Engineer: How does a nanobody hold on to a mostly helical surface where acidic side chains and a lysine lie beside nonpolar ones? That is the problem posed by this site on a bacterial TfoX C-terminal domain-containing protein.

The target sequence is: MELTDLPNIGPKLAENLCRVGVTTPEQLRELGAQESFLRIRAQVDPTACFHQLTALAGAEDGIPKKALSQEKKAALRTFFDSL

The starting nanobody is: EVQLVESGGGLVQAGDSLRLSCTASGRTSVYFAMAWFRQAPGKEREFVSVILRFLGSTDYADSVRGRFSISADSAKNTVYLQMNSLKPEDTAVYYCAVGASARLDLLRRPENLDHWGQGTQVTVSS

Structure prediction before any mutation:
């Protein structure tokens, strides 16, 4: 199974994940959206935005990012703003 | 909804060790940090330790530094607290908590934690 088979994961985000050592959906779930996001922001794209974080969180859960609950979005916002 | 289940509490003698576990329910979690707090009879809930799950970055209350060790198994959504050289003053209900912040200094404050477990009793007799 490829990263691009996950919801929210297009070719560019899949490439960025691969560059930080996350090459499979299983690895994404093991590492988690927040750690994957931090690695991308530190090593690949310092401008990675909140939208990319929600894309990763949805992909980890196997759902479209728009389907993330308000509680999960709020927690992701708290995480993002604390960086 | 996130649920936290602590285990490993009990009655021990001063100088003994205990290992607490806390498992978060669910395959995914948006909470970046897992922490331990404790509450002794008649006291406010106080910070014990925190870990940022994947970096291994940790912090400890001064009263437990060098004796307690926090670790995480991210594959199992589980955090552990190894408590060595236990003292009677370590007697408390120990609570697991999760928080969304990545800042260790904020996570020392109970109001910045988002979900709490039911607690597990640790009693250290002399």
């Amino acid at each position: 199974m490829e990263l691009t088979d996950l919801p929210n994961i297009g070719p560019k985000l899949a490439e960025n994940l691969c560059r930080v050592g996350v090459t499979t959906p299983e690895q994404l779930r093991e590492l988690g959206a927040q750690e994957s996001f931090l690695r991308i922001r530190a090593q690949v794209d310092p401008t990675a935005c909140f939208h990319q974080l929600t894309a990763l969180a949805g992909a980890e859960d196997g759902i479209p990012k728009k389907a993330l609950s308000q509680e999960k979005k709020a927690a992701l916002r708290t995480f993002f703003d604390s960086l | 909804e996130v649920q936290l289940v602590e285990s490993g509490g009990g009655l021990v003698q001063a100088g003994d060790s205990l290992r607490l576990s806390c498992t978060a329910s669910g395959r995914t979690s948006v909470y970046f940090a897992m922490a331990w707090f404790r509450q002794a009879p008649g006291k406010e809930r106080e910070f014990v330790s925190v870990i940022l799950r994947f970096l291994g970055s940790t912090d400890y209350a001064d009263s437990v530094r060098g004796r307690f060790s926090i670790s995480a198994d991210s594959a199992k959504n589980t955090v552990y607290l190894q408590m060595n050289s236990l003292k009677p003053e370590d007697t408390a209900v120990y609570y697991c908590a999760v928080g969304a912040s990545a800042r260790l200094d904020l996570l020392r404050r109970p109001e910045n934690l988002d979900h709490w477990g039911q607690g597990t009793q640790v009693t250290v007799s002399s």

Analyst: Every structure and every gain or loss in binding discussed here is computed, and none is confirmed by measurement. Numbering runs sequentially along each chain, without an antibody scheme. Each step mutates the template, meaning the best design so far.

Engineer: What does tyrosine in place of Phe54, in CDR2, do?

Analyst: It is predicted to be harmless but no improvement, so the template stays. Phe54 has no stable contact, whereas tyrosine rests against the target's Leu31 and Glu35, and the binder's Arg27 now meets target Lys72. Added contacts need not improve a design.

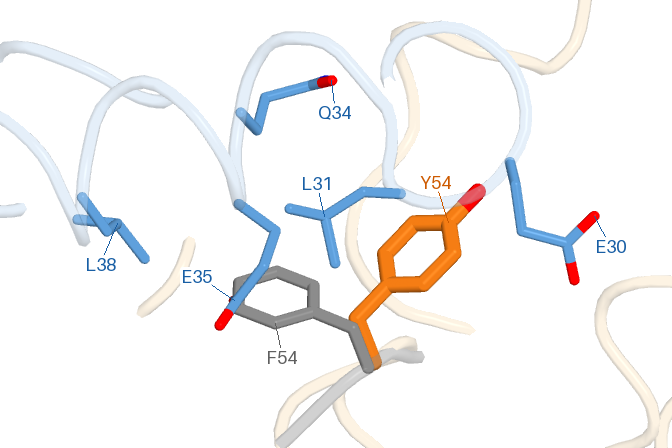
Tyrosine (orange) in place of Phe54 (gray), with target residues including Leu31, Glu35 and Leu38 in blue. Here and below, any dashes link polar atoms that lie close in one sampled model; some don't hold up in repeat predictions, and the text doesn't count them.

Engineer: And tryptophan in place of Val30 in CDR1, with tyrosine in place of Arg103 in CDR3?

Analyst: That pair comes out far behind in the prediction. Val30 nestles against the target's Lys72, Ala75 and Leu76, its backbone hydrogen-bonded to Gln34, while Arg103 lies against target Ser82. The variant cannot be placed reliably. Tryptophan may be too bulky, but either mutation could be responsible.

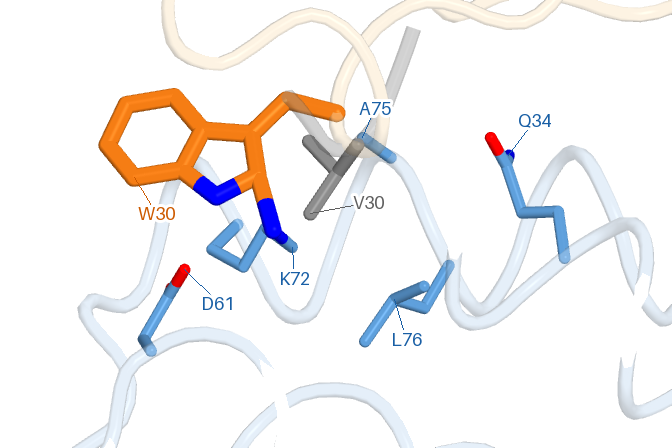
Tryptophan in place of Val30, with target Gln34, Lys72, Ala75 and Leu76.

Engineer: What about tyrosine in place of Phe54 together with valine in place of Arg103?

Analyst: The modelled interaction gets much weaker, and no dependable binding arrangement emerges. Since Tyr54 alone is tolerated, suspicion falls on Val103, whose short, branched side chain may not reproduce arginine's contact with target Ser82.

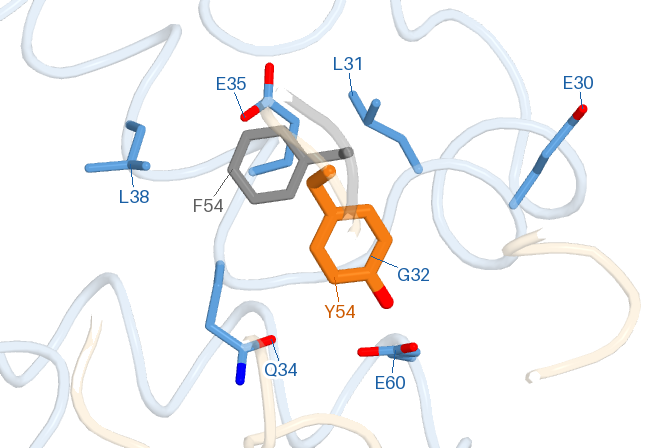
Tyrosine in place of Phe54, overlaid on the earlier design's pose, with target Leu31, Glu35 and Leu38.

Engineer: How does tyrosine in place of Ser101, in CDR3, fare?

Analyst: It comes out about level in the prediction and is not kept. Serine only grazes the target's Thr78 and Ser82. Tyrosine settles against Thr78, and the binder's Leu55 reaches target Leu38. There seems to be room for a ring here, but little reward.

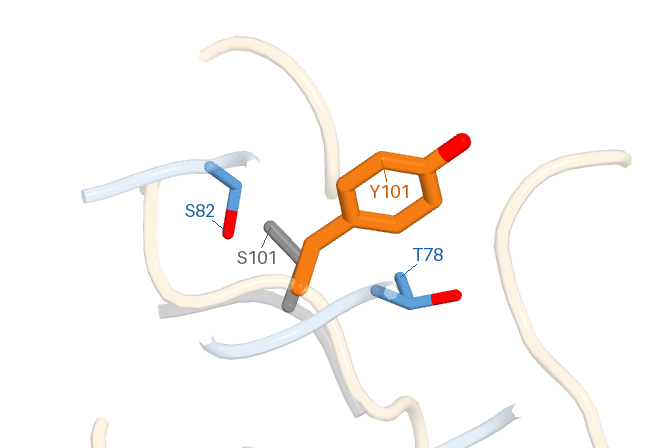
Tyrosine in place of Ser101, with target Thr78 and Ser82.

Engineer: And next door, tyrosine in place of Ala102?

Analyst: This is predicted to be very harmful. Ala102 sits against the target's Phe79 and makes a backbone hydrogen bond to its Ser82. With tyrosine there is no trustworthy pose, plausibly because a backbone this close to the target leaves no space for a ring.

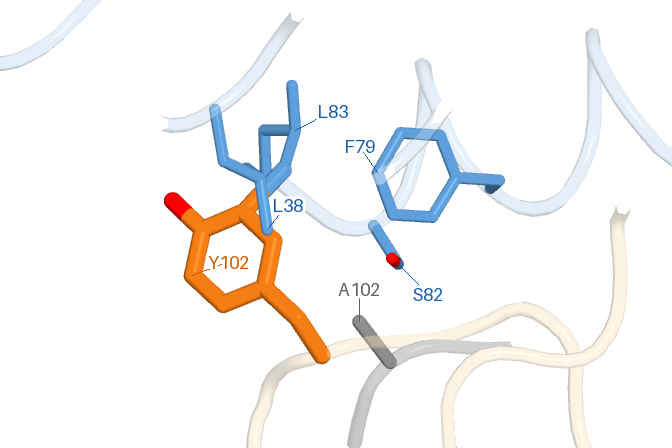
Tyrosine in place of Ala102, with target Leu38, Phe79, Ser82 and Leu83.

Engineer: What happens with asparagine in place of Ser29, in CDR1?

Analyst: The modelled interaction gets stronger, and this becomes the template. Serine merely brushes the target's Gln34 and Glu60. Asparagine lies against Glu60, hydrogen-bonds to it and to target Asp61, and adds a backbone bond to Gln34. Its longer amide side chain probably reaches acidic partners that serine's hydroxyl cannot.

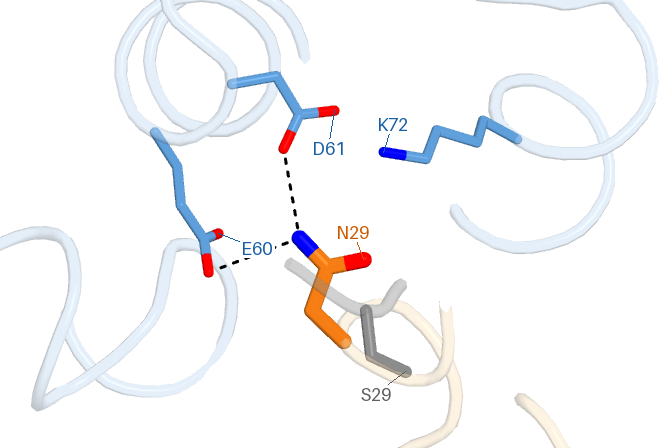
Asparagine in place of Ser29, with target Glu60, Asp61 and Lys72.

Engineer: In the same loop, what about serine in place of Arg27 and tryptophan in place of Phe32?

Analyst: Together they are predicted to be neutral, so the template is unchanged. Arg27 forms a salt bridge with target Asp61 but also sits near the positive target Lys72. Serine gives up both attraction and repulsion, which may cancel. Tryptophan covers the same target residues as phenylalanine: Gln34, Leu38 and Phe79.

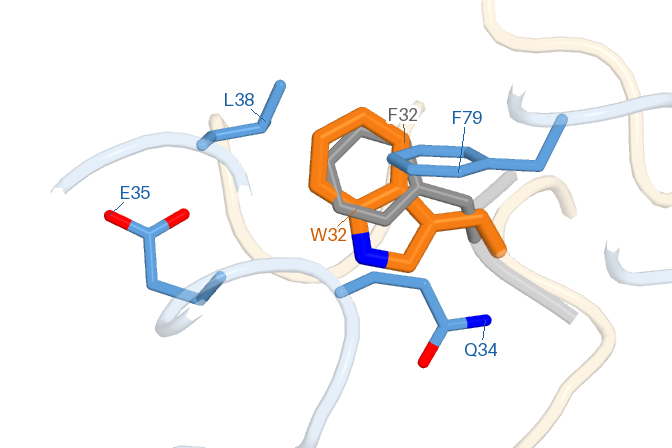
Tryptophan in place of Phe32, with target Gln34, Glu35, Leu38 and Phe79.

Engineer: Suppose we have phenylalanine in place of Asn29 and glycine in place of Ser101?

Analyst: The design falls far behind in the prediction, with no reliable placement. Phenylalanine cannot make asparagine's side-chain hydrogen bonds to target Glu60 and Asp61, and glycine may loosen CDR3. This step does not separate those effects.

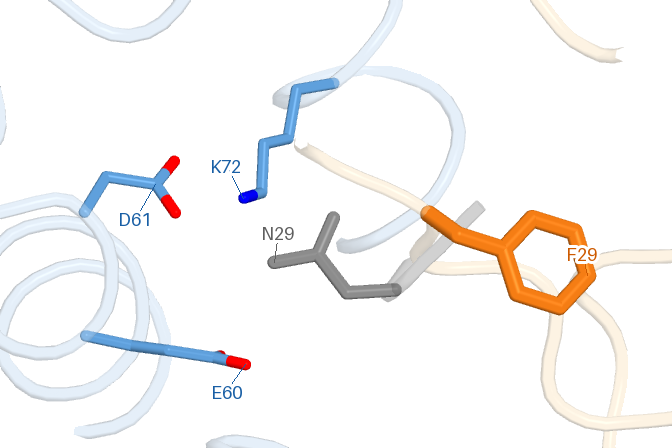
Phenylalanine in place of Asn29, with target Glu60, Asp61 and Lys72.

Engineer: What does leucine in place of Ala100, in CDR3, give?

Analyst: A much weaker modelled interaction. Alanine's methyl group fits against the target's Ala75 and Thr78, while the leucine variant finds no convincing pose. The likely reason is too little room against that helix.

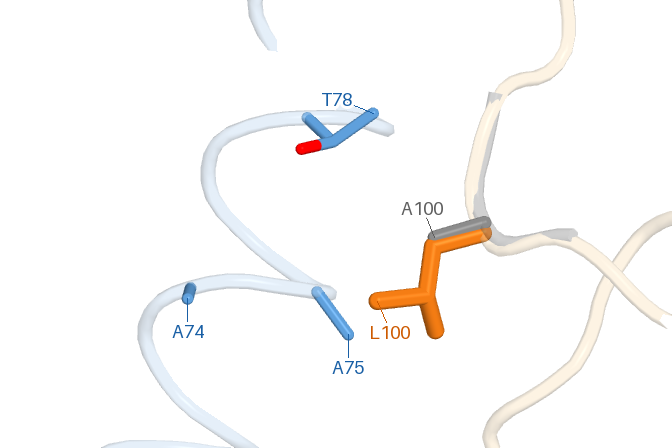
Leucine in place of Ala100, overlaid on the earlier design's pose, with target Ala74, Ala75 and Thr78.

Engineer: And aspartate in place of Arg27?

Analyst: It comes out ahead in the prediction and joins Asn29 in the template. The charge relationships swap: aspartate forms a salt bridge with target Lys72 and sits near the like-charged target Asp61. The binder's Phe32 also loses contact with target Leu38. The net gain suggests that Lys72 is the more useful partner.

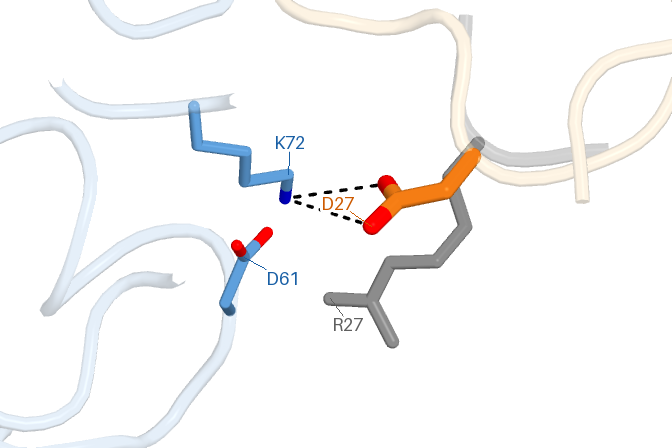
Aspartate in place of Arg27, with target Asp61 and Lys72.

Engineer: How about lysine in place of Leu55, in CDR2, with alanine in place of Ser101?

Analyst: The pair is predicted to be helpful, and both are carried forward. Their contacts remain faint: Lys55 skims target Leu38 as well as Glu35, and Ala101 adds target Phe79 to Thr78 and Ser82. The binder's Phe32 regains target Leu38. A positive charge near Glu35 and a methyl near Phe79 both make chemical sense, but neither can take the credit alone.

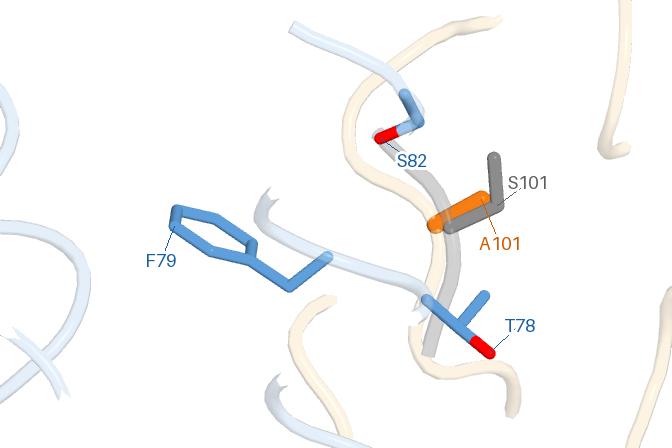
Alanine in place of Ser101, with target Thr78, Phe79 and Ser82.

Engineer: Within CDR3, what of tyrosine in place of Arg103 and isoleucine in place of Leu106?

Analyst: They are predicted to be very harmful. In the template, Arg103 leans on target Ser82 and Leu106 hardly reaches it. The variant has no well-defined pose. All three variants lacking Arg103 fare badly, which hints that it matters, although each carries another mutation and its modest contact does not explain such losses.

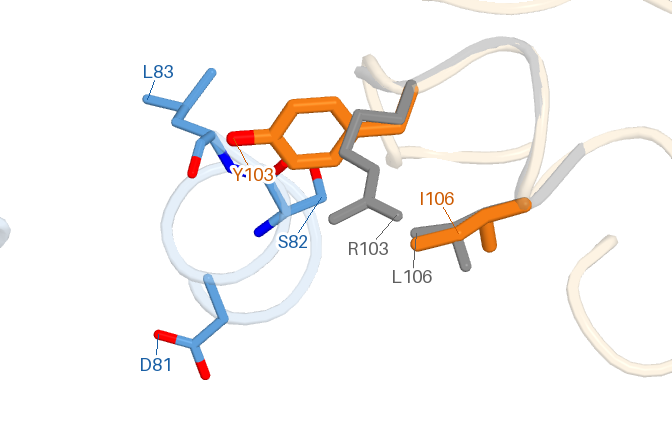
Tyrosine in place of Arg103 and isoleucine in place of Leu106, overlaid on the earlier design's pose, with target Asp81, Ser82 and Leu83.

Engineer: What follows from alanine in place of Val30 and, in CDR3, tyrosine in place of His115?

Analyst: The modelled interaction strengthens, and the template takes both. Ala30 keeps the backbone bond to target Gln34 and the contact with Lys72, but lets go of Ala75 and Leu76. Tyr115 hydrogen-bonds to target Glu71, as histidine does. The binder's Tyr31 now rests on target Ala75, and its framework Glu1 makes a backbone bond to Glu71. A smaller residue 30 may let its neighbor settle closer, though neither mutation is seen alone.

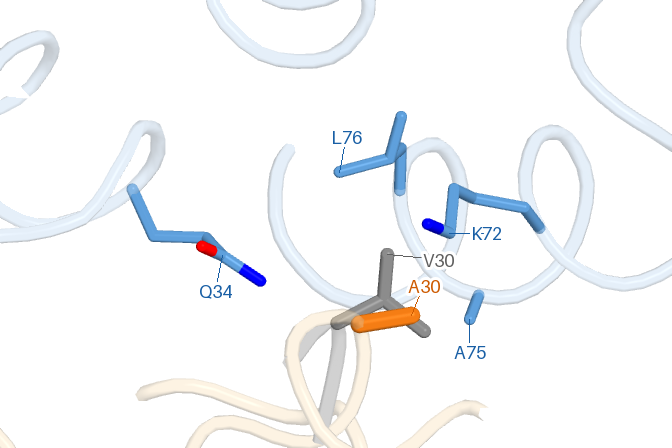
Alanine in place of Val30, with target Gln34, Lys72, Ala75 and Leu76.

Engineer: On this template, how does leucine in place of Ala100 do?

Analyst: Again it comes out far behind in the prediction and cannot be docked with confidence. Alanine's fit against target Ala75 and Thr78 appears to stay tight despite the mutations around it.

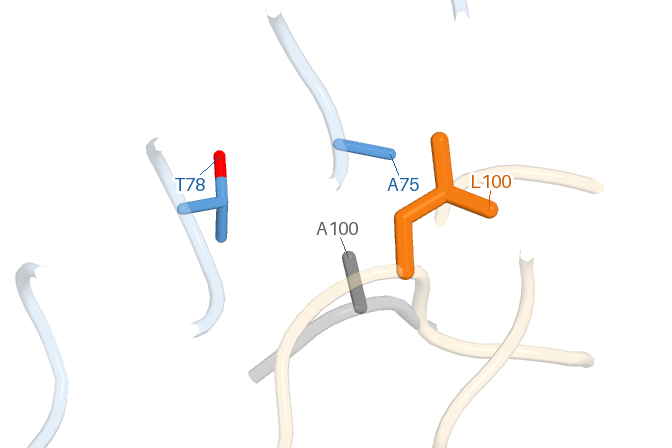
Leucine in place of Ala100, overlaid on the earlier design's pose, with target Ala75 and Thr78.

Engineer: And arginine in place of Asp27 with serine in place of Ala33, both in CDR1?

Analyst: The modelled interaction gets weaker. The salt bridge to target Lys72 disappears, and arginine only brushes target Ser69. The binder's Phe54 gains a contact with target Glu35, without making up the difference. Residue 33 has no lasting contact either way, so the lost bridge is the likelier cause, though serine could affect the loop's shape.

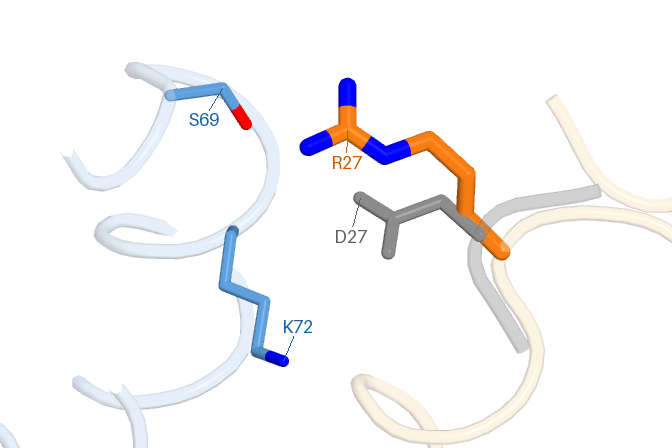
Arginine in place of Asp27, with target Ser69 and Lys72.

Engineer: What about arginine in place of Asp27 with glycine in place of Asn29?

Analyst: That combination is predicted to be very harmful. Arginine loses the bridge to target Lys72 and finds no steady partner. In this template, Asn29 lies against target Glu60 and hydrogen-bonds to Asp61 and Lys72, whereas glycine keeps only the backbone bond to target Gln34. Losing both side chains probably dismantles this polar network.

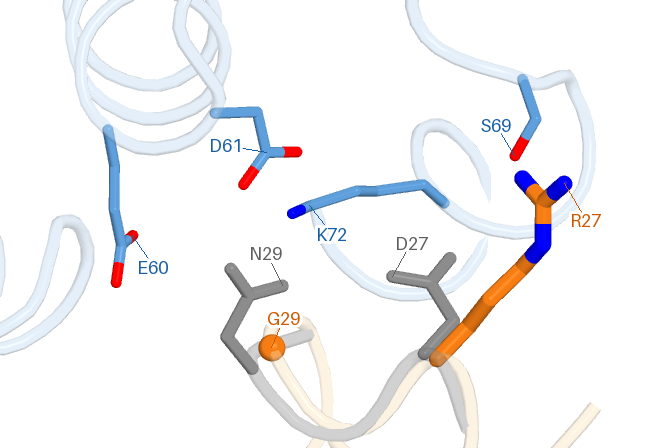
Glycine in place of Asn29 and arginine in place of Asp27, with target Glu60, Asp61, Ser69 and Lys72.

Engineer: Which design is best overall?

Analyst: The template carrying Asp27, Asn29, Ala30, Lys55, Ala101 and Tyr115. It comes out far ahead of the start in the prediction, with a confidently modelled interface in which Lys55 now rests against target Glu35.

Its sequence is: EVQLVESGGGLVQAGDSLRLSCTASGDTNAYFAMAWFRQAPGKEREFVSVILRFKGSTDYADSVRGRFSISADSAKNTVYLQMNSLKPEDTAVYYCAVGAAARLDLLRRPENLDYWGQGTQVTVSS

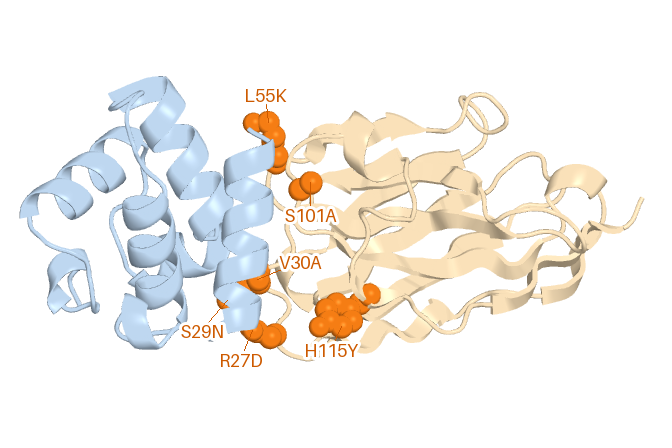
The whole final complex, with the target pale blue, the binder pale orange and side chains that differ from the start as orange spheres.

Engineer: So what does this target want from a binder?

Analyst: In CDR1, the predictions favor a negative charge at 27 facing target Lys72 and a hydrogen-bonding amide at 29 beside target Glu60 and Asp61. A small residue at 30 keeps its backbone bond to target Gln34, and aromatic rings at 31 and 32 cover target Ala75 and Phe79. In CDR3, they favor alanine at 100 and 102, and probably arginine at 103. Ala30 with Tyr115, which bonds to target Glu71, and Lys55 with Ala101 are supported only as pairs.

The predictions argue against bulk at 100 or 102 and against restoring arginine at 27. Less certainly, because those mutations come in pairs, they also disfavor a large ring at 30 and replacing Asn29 or Arg103.